The starting design is a nanobody modelled against an archaeal ArsR family transcriptional regulator, or possibly one domain of it.

Target sequence: MPDEFDFKNYKSLEEFSESLEGSKYFHGLYLRAVNHPIRREILHIVNEREKILKDEIYQVLNDKNVVSDLSVLDYNLDFLEKSLCIEKIDNTSKIYYKITQLGKVVEYLK

Starting nanobody: QVQLVETGGGLVQPGGSLRLSCTASGFTFPPKIMTWYRQAPGKQRELVAVIFSDGIDTNYTDSVRGRFTISRDNTKNMVYLQMNSLKPEDTAVYYCNVLLRKSWGQGTQVTVSS

This is the structural model for those sequences.
Amino acid sequence: MPDEFDFKNYKSLEEFSESLEGSKYFHGLYLRAVNHPIRREILHIVNEREKILKDEIYQVLNDKNVVSDLSVLDYNLDFLEKSLCIEKIDNTSKIYYKITQLGKVVEYLK
Amino acid sequence: QVQLVETGGGLVQPGGSLRLSCTASGFTFPPKIMTWYRQAPGKQRELVAVIFSDGIDTNYTDSVRGRFTISRDNTKNMVYLQMNSLKPEDTAVYYCNVLLRKSWGQGTQVTVSS
């Protein structure tokens, strides 16, 4: 699991990403994200749909026998969110995910 | 604050080439992760390419892979986008930016028309 975003010396994620520390951090997270088959499959699903319910992601992965344990899905969604490849949209009763521009770049890696 | 200026756009026939340039004003040390985005009329701005701080690792969106090349020259503080085999769907305003930065330059118009 990547570290949570809590970079005390920065006013925002934007400011952090402009720094040397941020550049190294995002480069490392990018490389780790591309080397995991479950995370790549999640990115593919979210990219195809552009915005998708968490429950639908689970159903697709379960139908493909990629993931059967919800805790495995939760871990990998959290990883992708913390690595800024997907964005969580939490509307009171429903959780959606959408892909970021960084996530689209990662999804296409071979 | 970083100011970004994009140049090199123009009108070109399908199959043609253009080279875009991006200049950042002000001295920046250390190097940043640099990106190119594009925005066609009525569409959301989309990532085209990324080049990491080492100048070696790059990546591209699917629709331009093999046709576009992002590069950087740290001695000149320049980033480039070489665009080959241009297609009408590449028509857009092109922007360079630092990864995740929310402020944008004016961009440079690329028009590919038959």
């Amino acid at each position: 699991m990547p570290d949570e975003f809590d970079f005390k010396n920065y006013k925002s994620l934007e400011e952090f990403s402009e720094s040397l520390e941020g550049s190294k951090y995002f480069h490392g997270l990018y490389l780790r994200a591309v080397n995991h088959p479950i995370r790549r499959e999640i990115l593919h699903i979210v990219n195809e749909r552009e915005k998708i319910l968490k429950d639908e992601i689970y159903q697709v992965l379960n139908d493909k026998n990629v993931v059967s344990d919800l805790s495995v899905l939760d871990y990998n969604l959290d990883f992708l969110e913390k690595s800024l490849c997907i964005e969580k949209i939490d509307n009171t009763s429903k959780i959606y995910y959408k892909i970021t521009q960084l996530g689209k770049v990662v999804e296409y890696l071979k | 604050q970083v100011q970004l200026v994009e140049t090199g756009g123009g009108l070109v026939q399908p199959g043609g080439s253009l080279r875009l340039s991006c200049t950042a004003s002000g001295f920046t040390f250390p190097p940043k992760i640099m990106t190119w985005y594009r925005q066609a009329p009525g569409k959301q701005r989309e990532l085209v390419a990324v080049i990491f701080s080492d100048g070696i690792d790059t990546n591209y969106t699917d629709s331009v892979r093999g046709r576009f090349t992002i590069s950087r020259d740290n001695t000149k503080n320049m980033v480039y986008l070489q665009m080959n085999s241009l297609k009408p769907e590449d028509t857009a305003v092109y922007y360079c930016n630092v990864l995740l930065r929310k402020s944008w330059g004016q961009g440079t118009q690329v028009t590919v028309s038959s």

Residues are numbered sequentially along each chain, not by an antibody scheme. All structures and all shifts in binding here come from computation, not experiment.

The nanobody sits on a mostly helical surface. Its CDR3, from Val98 to Lys102, runs along target Glu14, Ser17 and Glu18, with Leu100 reaching Leu13 and Phe26. In CDR1, Lys32 meets target Glu18 and Ile33 meets Ser23. CDR2 covers target His27 and Tyr30 with Phe52, Asp57 and Asn59, while the framework leans on Gln101, Val105 and Tyr108. Each new design is built from, and compared with, the best so far, called the working design.

## Design 1: D57R + L100V

D57R + L100V comes out far behind in the prediction. Binder Asp57 hydrogen-bonds to target His27, and Leu100 rests against Leu13, Ser17 and Phe26. Arginine reverses the charge at one site and valine shortens the reach at the other. The variant cannot be placed reliably, and either change could be responsible.

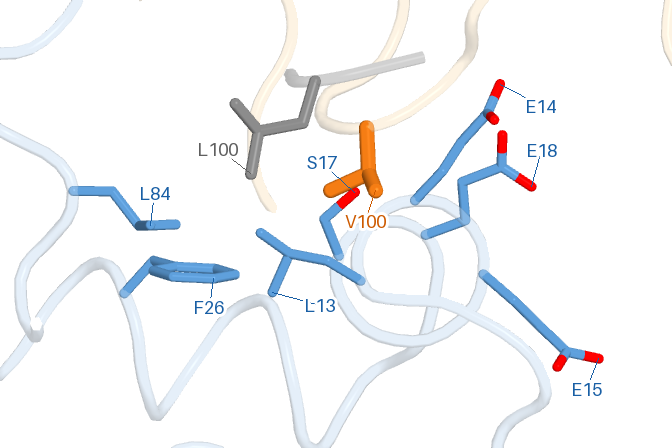
L100V laid onto the earlier pose, with the old side chain gray, the new one orange, and target residues including Leu13, Ser17 and Phe26 blue. In every panel, a dashed line is a polar contact in that particular model; the text counts only contacts that most of the models share.

## Design 2: F52W + L100I

The predicted effect of F52W + L100I is negative. Binder Phe52 lies against target His27 and Tyr30, where tryptophan would put a larger ring. Isoleucine keeps Leu100's size but branches closer to the backbone. With no dependable pose, the two effects cannot be separated.

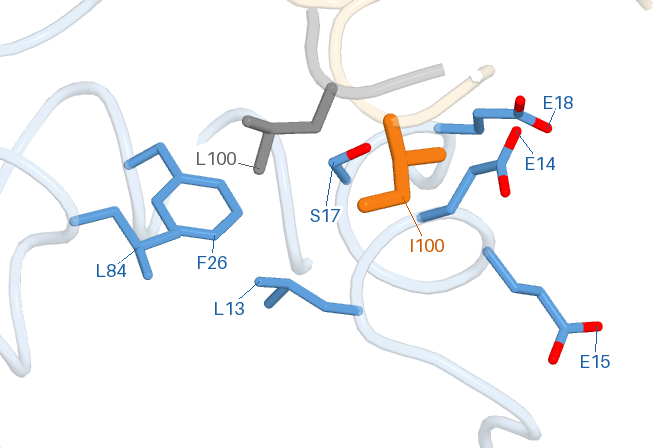
L100I overlaid on the earlier pose, near target Leu13, Ser17 and Phe26.

## Design 3: R101N

R101N alone has a large negative effect in the prediction. Arg101, in CDR3, lies against target Glu14, with Glu18 nearby. The new binding position is uncertain, but a short, neutral asparagine plausibly lacks the reach and charge that suit this acidic patch.

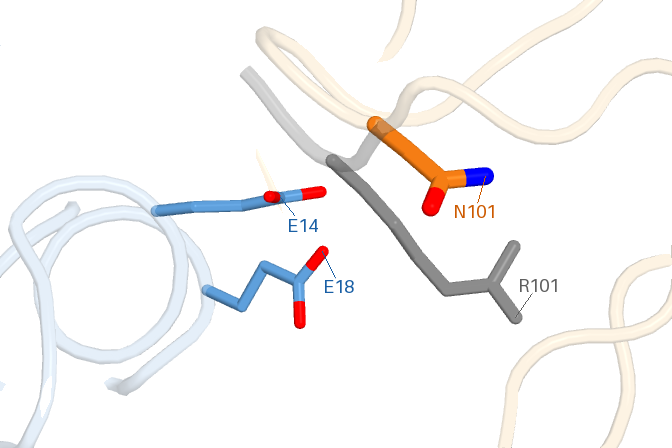
R101N with target Glu14 and Glu18.

## Design 4: K32F

With K32F, the design comes out behind in the prediction. Binder Lys32 rests on target Glu18, and the variant yields no trustworthy complex. A rigid aromatic ring may fit this polar edge less easily than a flexible chain.

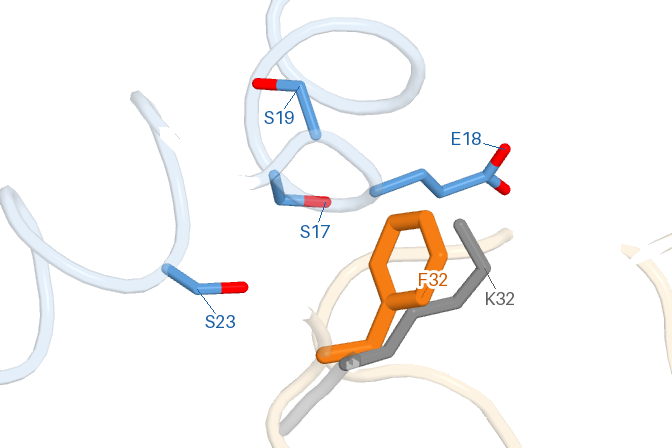
K32F superimposed on the earlier pose, beside target Ser17, Glu18, Ser19 and Ser23.

## Design 5: K32A + K102E

K32A + K102E comes out about level in the prediction. Binder Ala32 gives up target Glu18 and only grazes Ser23. In CDR3, Glu102 brings a negative charge close to target Glu14 but keeps the hydrogen bond Lys102 made through its backbone, which may be why the swap is tolerated. Neither lysine looks essential, and the starting design remains the working design.

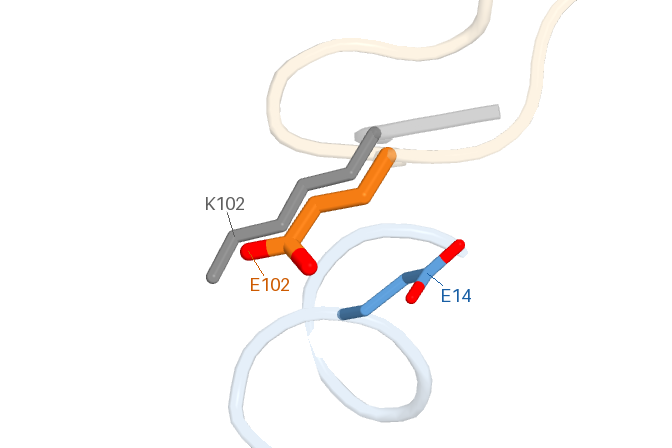
K102E next to target Glu14.

## Design 6: I33N + F52W

I33N + F52W comes out ahead in the prediction. Where binder Ile33 only leaned on target Ser23, Asn33 also hydrogen-bonds to its backbone. Trp52 keeps target His27 and Tyr30 and extends to Leu102. Elsewhere, binder Arg65 gains contact with target Glu107, and Asn59 loses Leu109.

An amide suits an available backbone group, and a broader ring covers more surface, so both changes could contribute. Both carry forward into the working design.

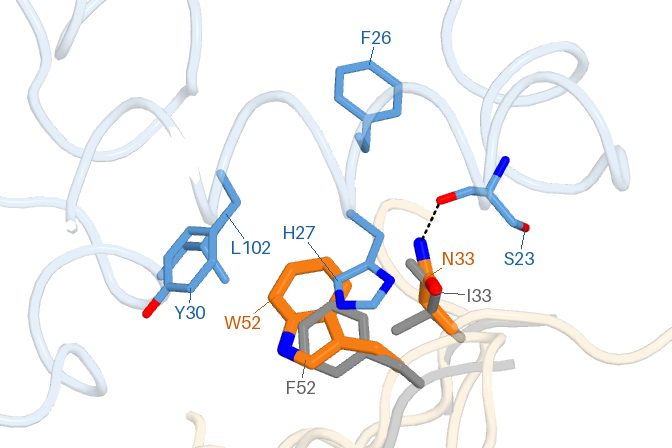
F52W and I33N among target Ser23, Phe26, His27, Tyr30 and Leu102.

## Design 7: N33R + D57E

For N33R + D57E, the predicted effect is strongly negative. Both changes lengthen a hydrogen-bonding binder residue: Asn33 at target Ser23, and Asp57 at His27. Such bonds depend on distance and angle, so even aspartate to glutamate might overshoot. No convincing pose emerges to show which matters more.

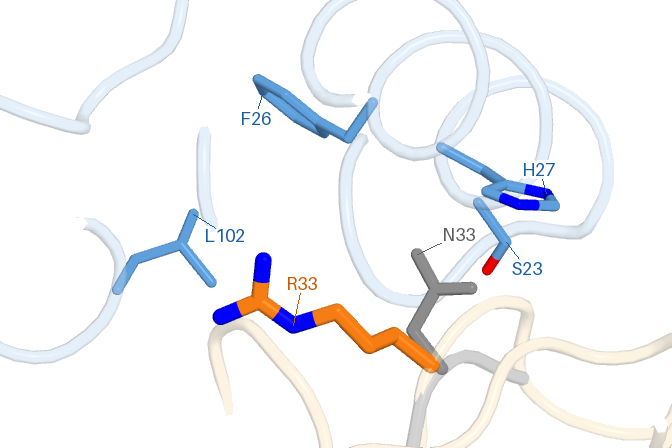
N33R set onto the earlier pose, with target Ser23, Phe26, His27 and Leu102.

## Design 8: L100I

On its own, L100I falls far behind in the prediction. In the working design, binder Leu100 touches target Ser17, Phe26 and Leu84; the isoleucine variant has no reliable placement. The two residues are isomers, which points to shape, perhaps the branch next to the backbone that valine also has. This change may account for the setback in design 2 as well.

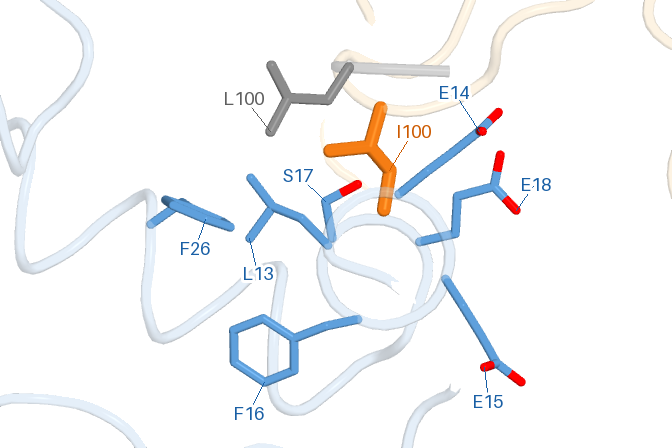
L100I laid onto the earlier pose, near target Leu13, Ser17 and Phe26.

## Design 9: V98P + L100F

The predicted effect of V98P + L100F is positive. Binder Pro98 touches target Glu18 just as valine did. Phe100 keeps target Ser17 and Phe26 and trades Leu84 for Gln101 and Leu102, while framework Arg45 loses a backbone hydrogen bond to Gln101.

The ring may fill this largely hydrophobic site better, and proline may stiffen CDR3, though their shares are unknown. The pair joins the working design.

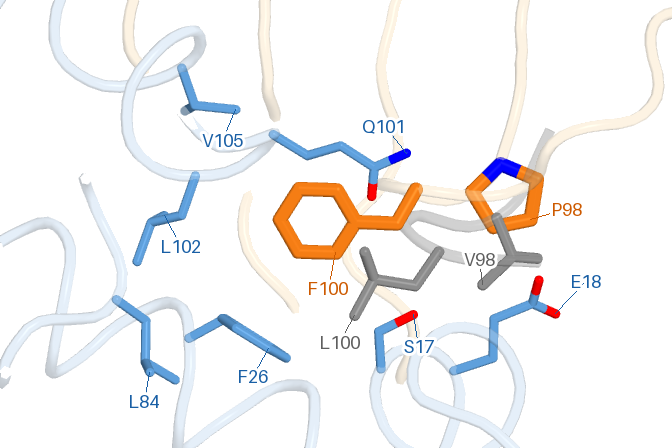
L100F and V98P with target Ser17, Glu18, Phe26, Leu84, Gln101 and Leu102.

## Design 10: F100Y

F100Y is roughly neutral in the prediction. Binder Tyr100 still meets target Ser17 and Phe26, but touches Leu84 in place of Gln101 and Leu102. The site seems to accept either ring, and the hydroxyl finds no hydrogen bond. The working design keeps Phe100.

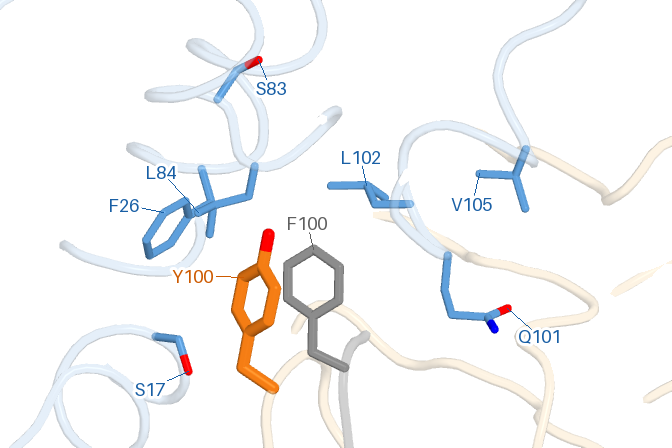
F100Y amid target Ser17, Phe26, Leu84, Gln101 and Leu102.

## Design 11: W52Y

W52Y puts the design far behind in the prediction. In the current model, binder Trp52 covers target His27 and Tyr30; with tyrosine, the pose is unresolved. Size alone is a poor explanation, since the starting design sits here with phenylalanine. The hydroxyl may be hard to accommodate.

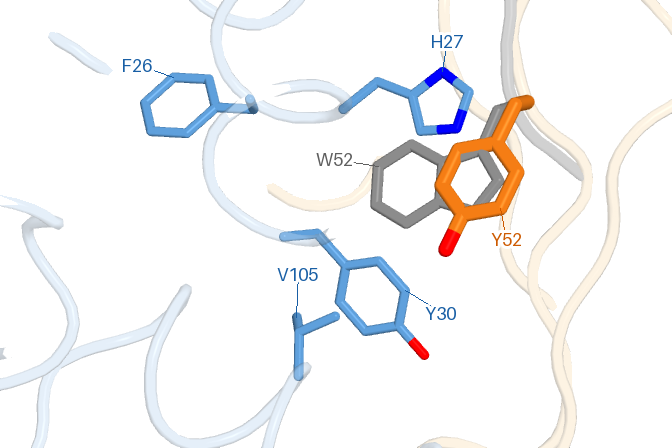
W52Y overlaid on the earlier pose, by target Phe26, His27, Tyr30 and Val105.

## Design 12: W52N

The predicted effect of W52N is also large and negative. A small amide replaces the binder's broad ring against target His27 and Tyr30, and no credible complex results. Those target rings probably need a flat, mostly nonpolar partner.

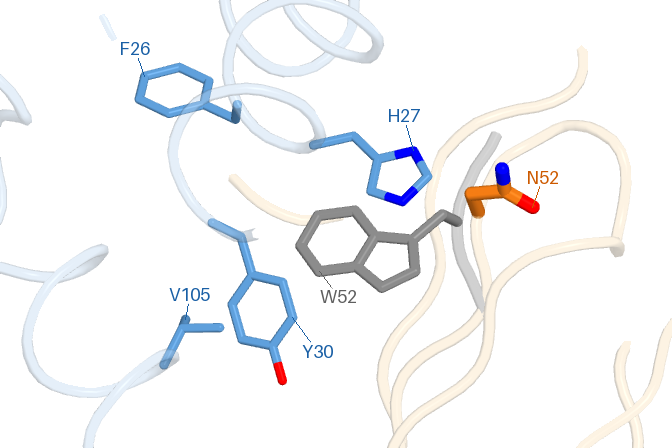
W52N placed on the earlier pose, facing target Phe26, His27 and Tyr30.

## Design 13: K32L

K32L comes out ahead in the prediction. By now binder Lys32 only brushes target Ser23, whereas Leu32 settles against Glu18 and Ser19. Binder Gln1 also gains a hydrogen bond to target Glu18, and Arg45 recovers its backbone bond to Gln101.

Even polar residues offer carbon atoms to pack against, and leucine may use them well, being less floppy than lysine and less bulky than phenylalanine. Leu32 enters the working design.

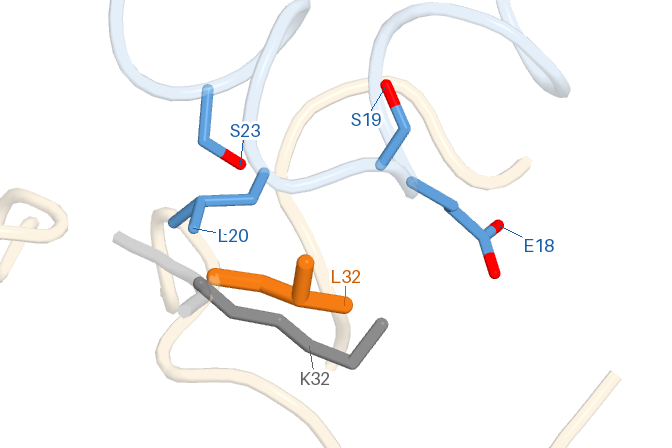
K32L beside target Glu18, Ser19, Leu20 and Ser23.

## Design 14: W52Q + S53E

W52Q + S53E has a strongly negative predicted effect. Glutamine removes the binder ring that spans target His27, Tyr30 and Leu102. Glutamate adds bulk and charge where binder Ser53 just skims target Ser23 and Lys24. The pose is too uncertain to show any pairing with that lysine. Losing tryptophan could be enough, so S53E cannot be judged separately.

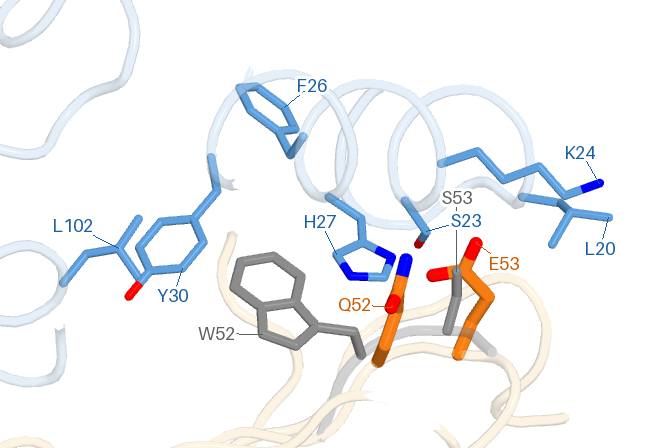
W52Q and S53E on the earlier pose, with target Ser23, Lys24, His27, Tyr30 and Leu102.

## Design 15: N33I + P98V

N33I + P98V, which restores two starting residues, comes out far behind in the prediction. Binder Asn33 holds target Ser23 through both side-chain and backbone hydrogen bonds, and Pro98 sits on Glu18. Isoleucine cannot make the side-chain bond, and valine loosens the loop. The variant is not placed with confidence, but the result suggests that at least one of Asn33 and Pro98 matters.

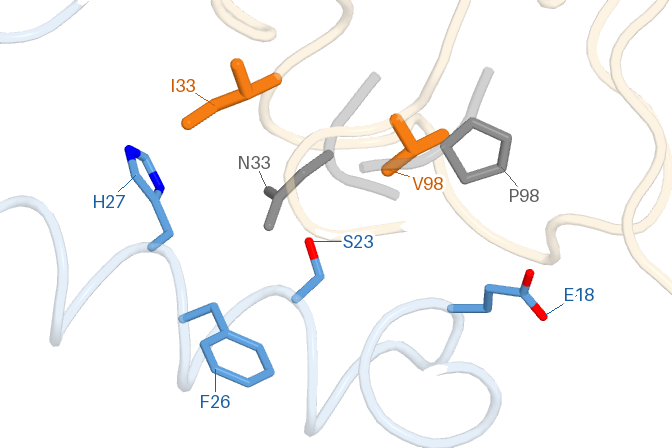
N33I and P98V with target Glu18, Ser23, Phe26 and His27.

## Design 16: L32A

For L32A, the predicted effect is negative. Binder Leu32's packing on target Glu18 and Ser19 shrinks to faint contact with Glu18 and Ser23. Binder Pro31 gains a backbone hydrogen bond to Ser23, but Gln1 loses its bonds to Glu14 and Glu18, and Arg45 its bond to Gln101. This fits design 5: alanine may stand in for a lysine that does little, but not for a well-seated leucine.

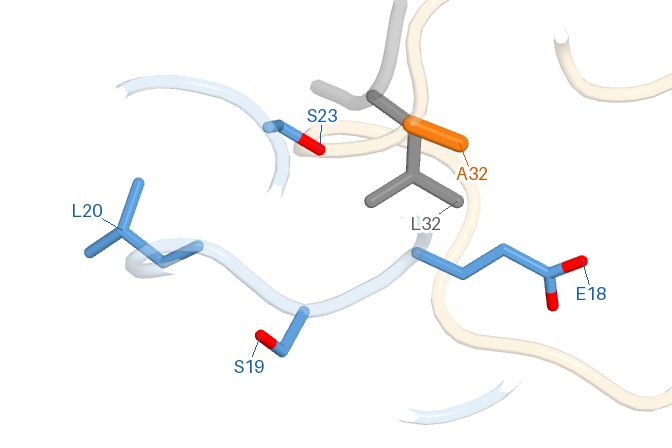
L32A near target Glu18, Ser19, Leu20 and Ser23.

## Design 17: D57I + L99A

D57I + L99A lands far behind in the prediction, and its binding position is undetermined. Isoleucine cannot reproduce binder Asp57's hydrogen bond to target His27. Leu99 binds target Ser17 through its backbone, which alanine could still do, although the larger side chain may support the loop. Losing Asp57 is the more obvious suspect, but neither change is tested alone.

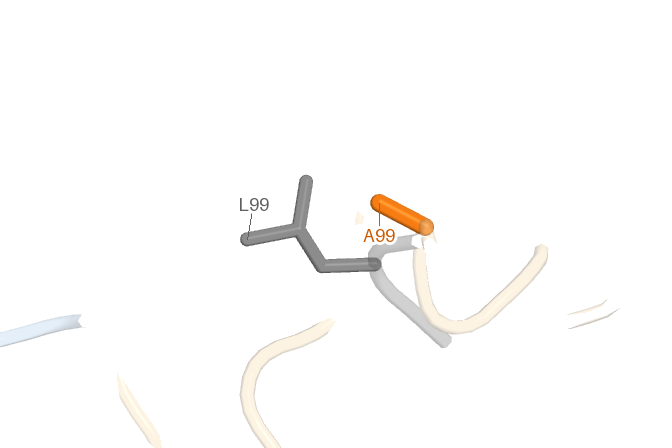
L99A laid onto the earlier pose, with no target residue close enough to be drawn.

## Design 18: W52F

W52F comes out behind in the prediction. Binder Phe52 keeps target His27 and Tyr30 but no longer reaches Leu102. Binder Asp54 picks up contact with His27, while Asn59 stops packing against Tyr30. This single reversal supports a contribution from tryptophan itself, probably through its wider surface, and Trp52 stays.

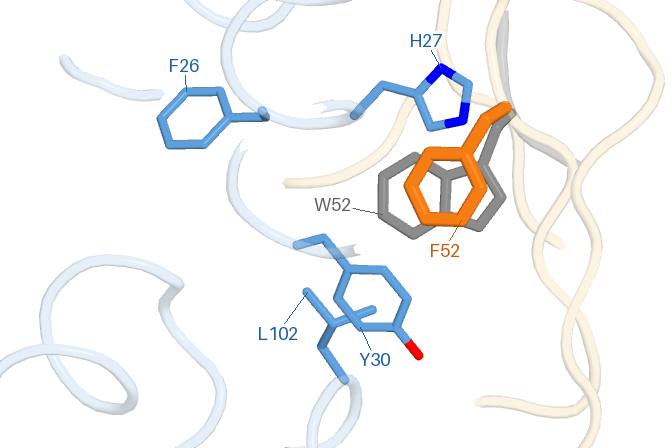
W52F with target Phe26, His27, Tyr30 and Leu102.

## What the predictions favor

The best overall is design 13, carrying K32L + I33N + F52W + V98P + L100F. It comes out far ahead of the start in the prediction, with a confidently modelled interface.

Final nanobody: QVQLVETGGGLVQPGGSLRLSCTASGFTFPPLNMTWYRQAPGKQRELVAVIWSDGIDTNYTDSVRGRFTISRDNTKNMVYLQMNSLKPEDTAVYYCNPLFRKSWGQGTQVTVSS

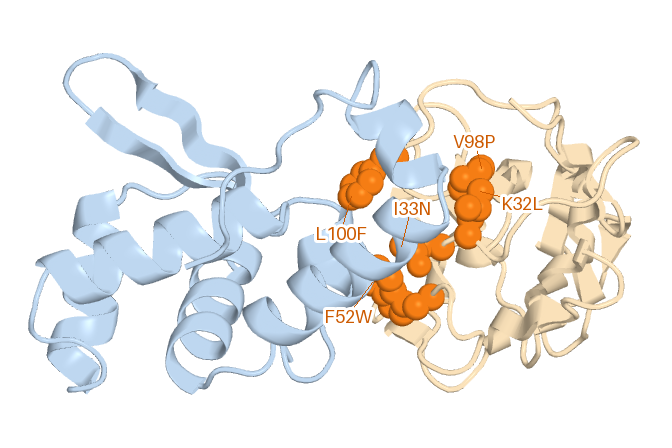
The whole final complex, with the target pale blue, the binder pale orange, and side chains that differ from the start as orange spheres.

The predictions favor two aromatic anchors on the binder. Position 52 does best with tryptophan across target His27, Tyr30 and Leu102. Position 100 takes phenylalanine, or tyrosine about equally; in the final model, Phe100 sits among target Leu13, Ser17, Phe26, Leu84 and Leu102.

Around these, they favor leucine at binder position 32, against target Glu18 and Ser19, and arginine at 101, which ends up in a salt bridge with Glu18. Asn33, bonded to target Ser23, Pro98 on Glu18, and Asp57, bonded to His27, also look worth keeping, though they are only ever changed in pairs. Binder Asn59 adds hydrogen bonds to target Tyr30 and Val105, and the backbones of Leu99 and Lys102 bind Ser17 and Glu14.

The predictions argue against tyrosine or small polar residues at binder position 52, isoleucine and probably valine at 100, phenylalanine or alanine at 32, and asparagine at 101. Shape appears to count as much as chemical class here, so even a conservative swap can be costly in the prediction.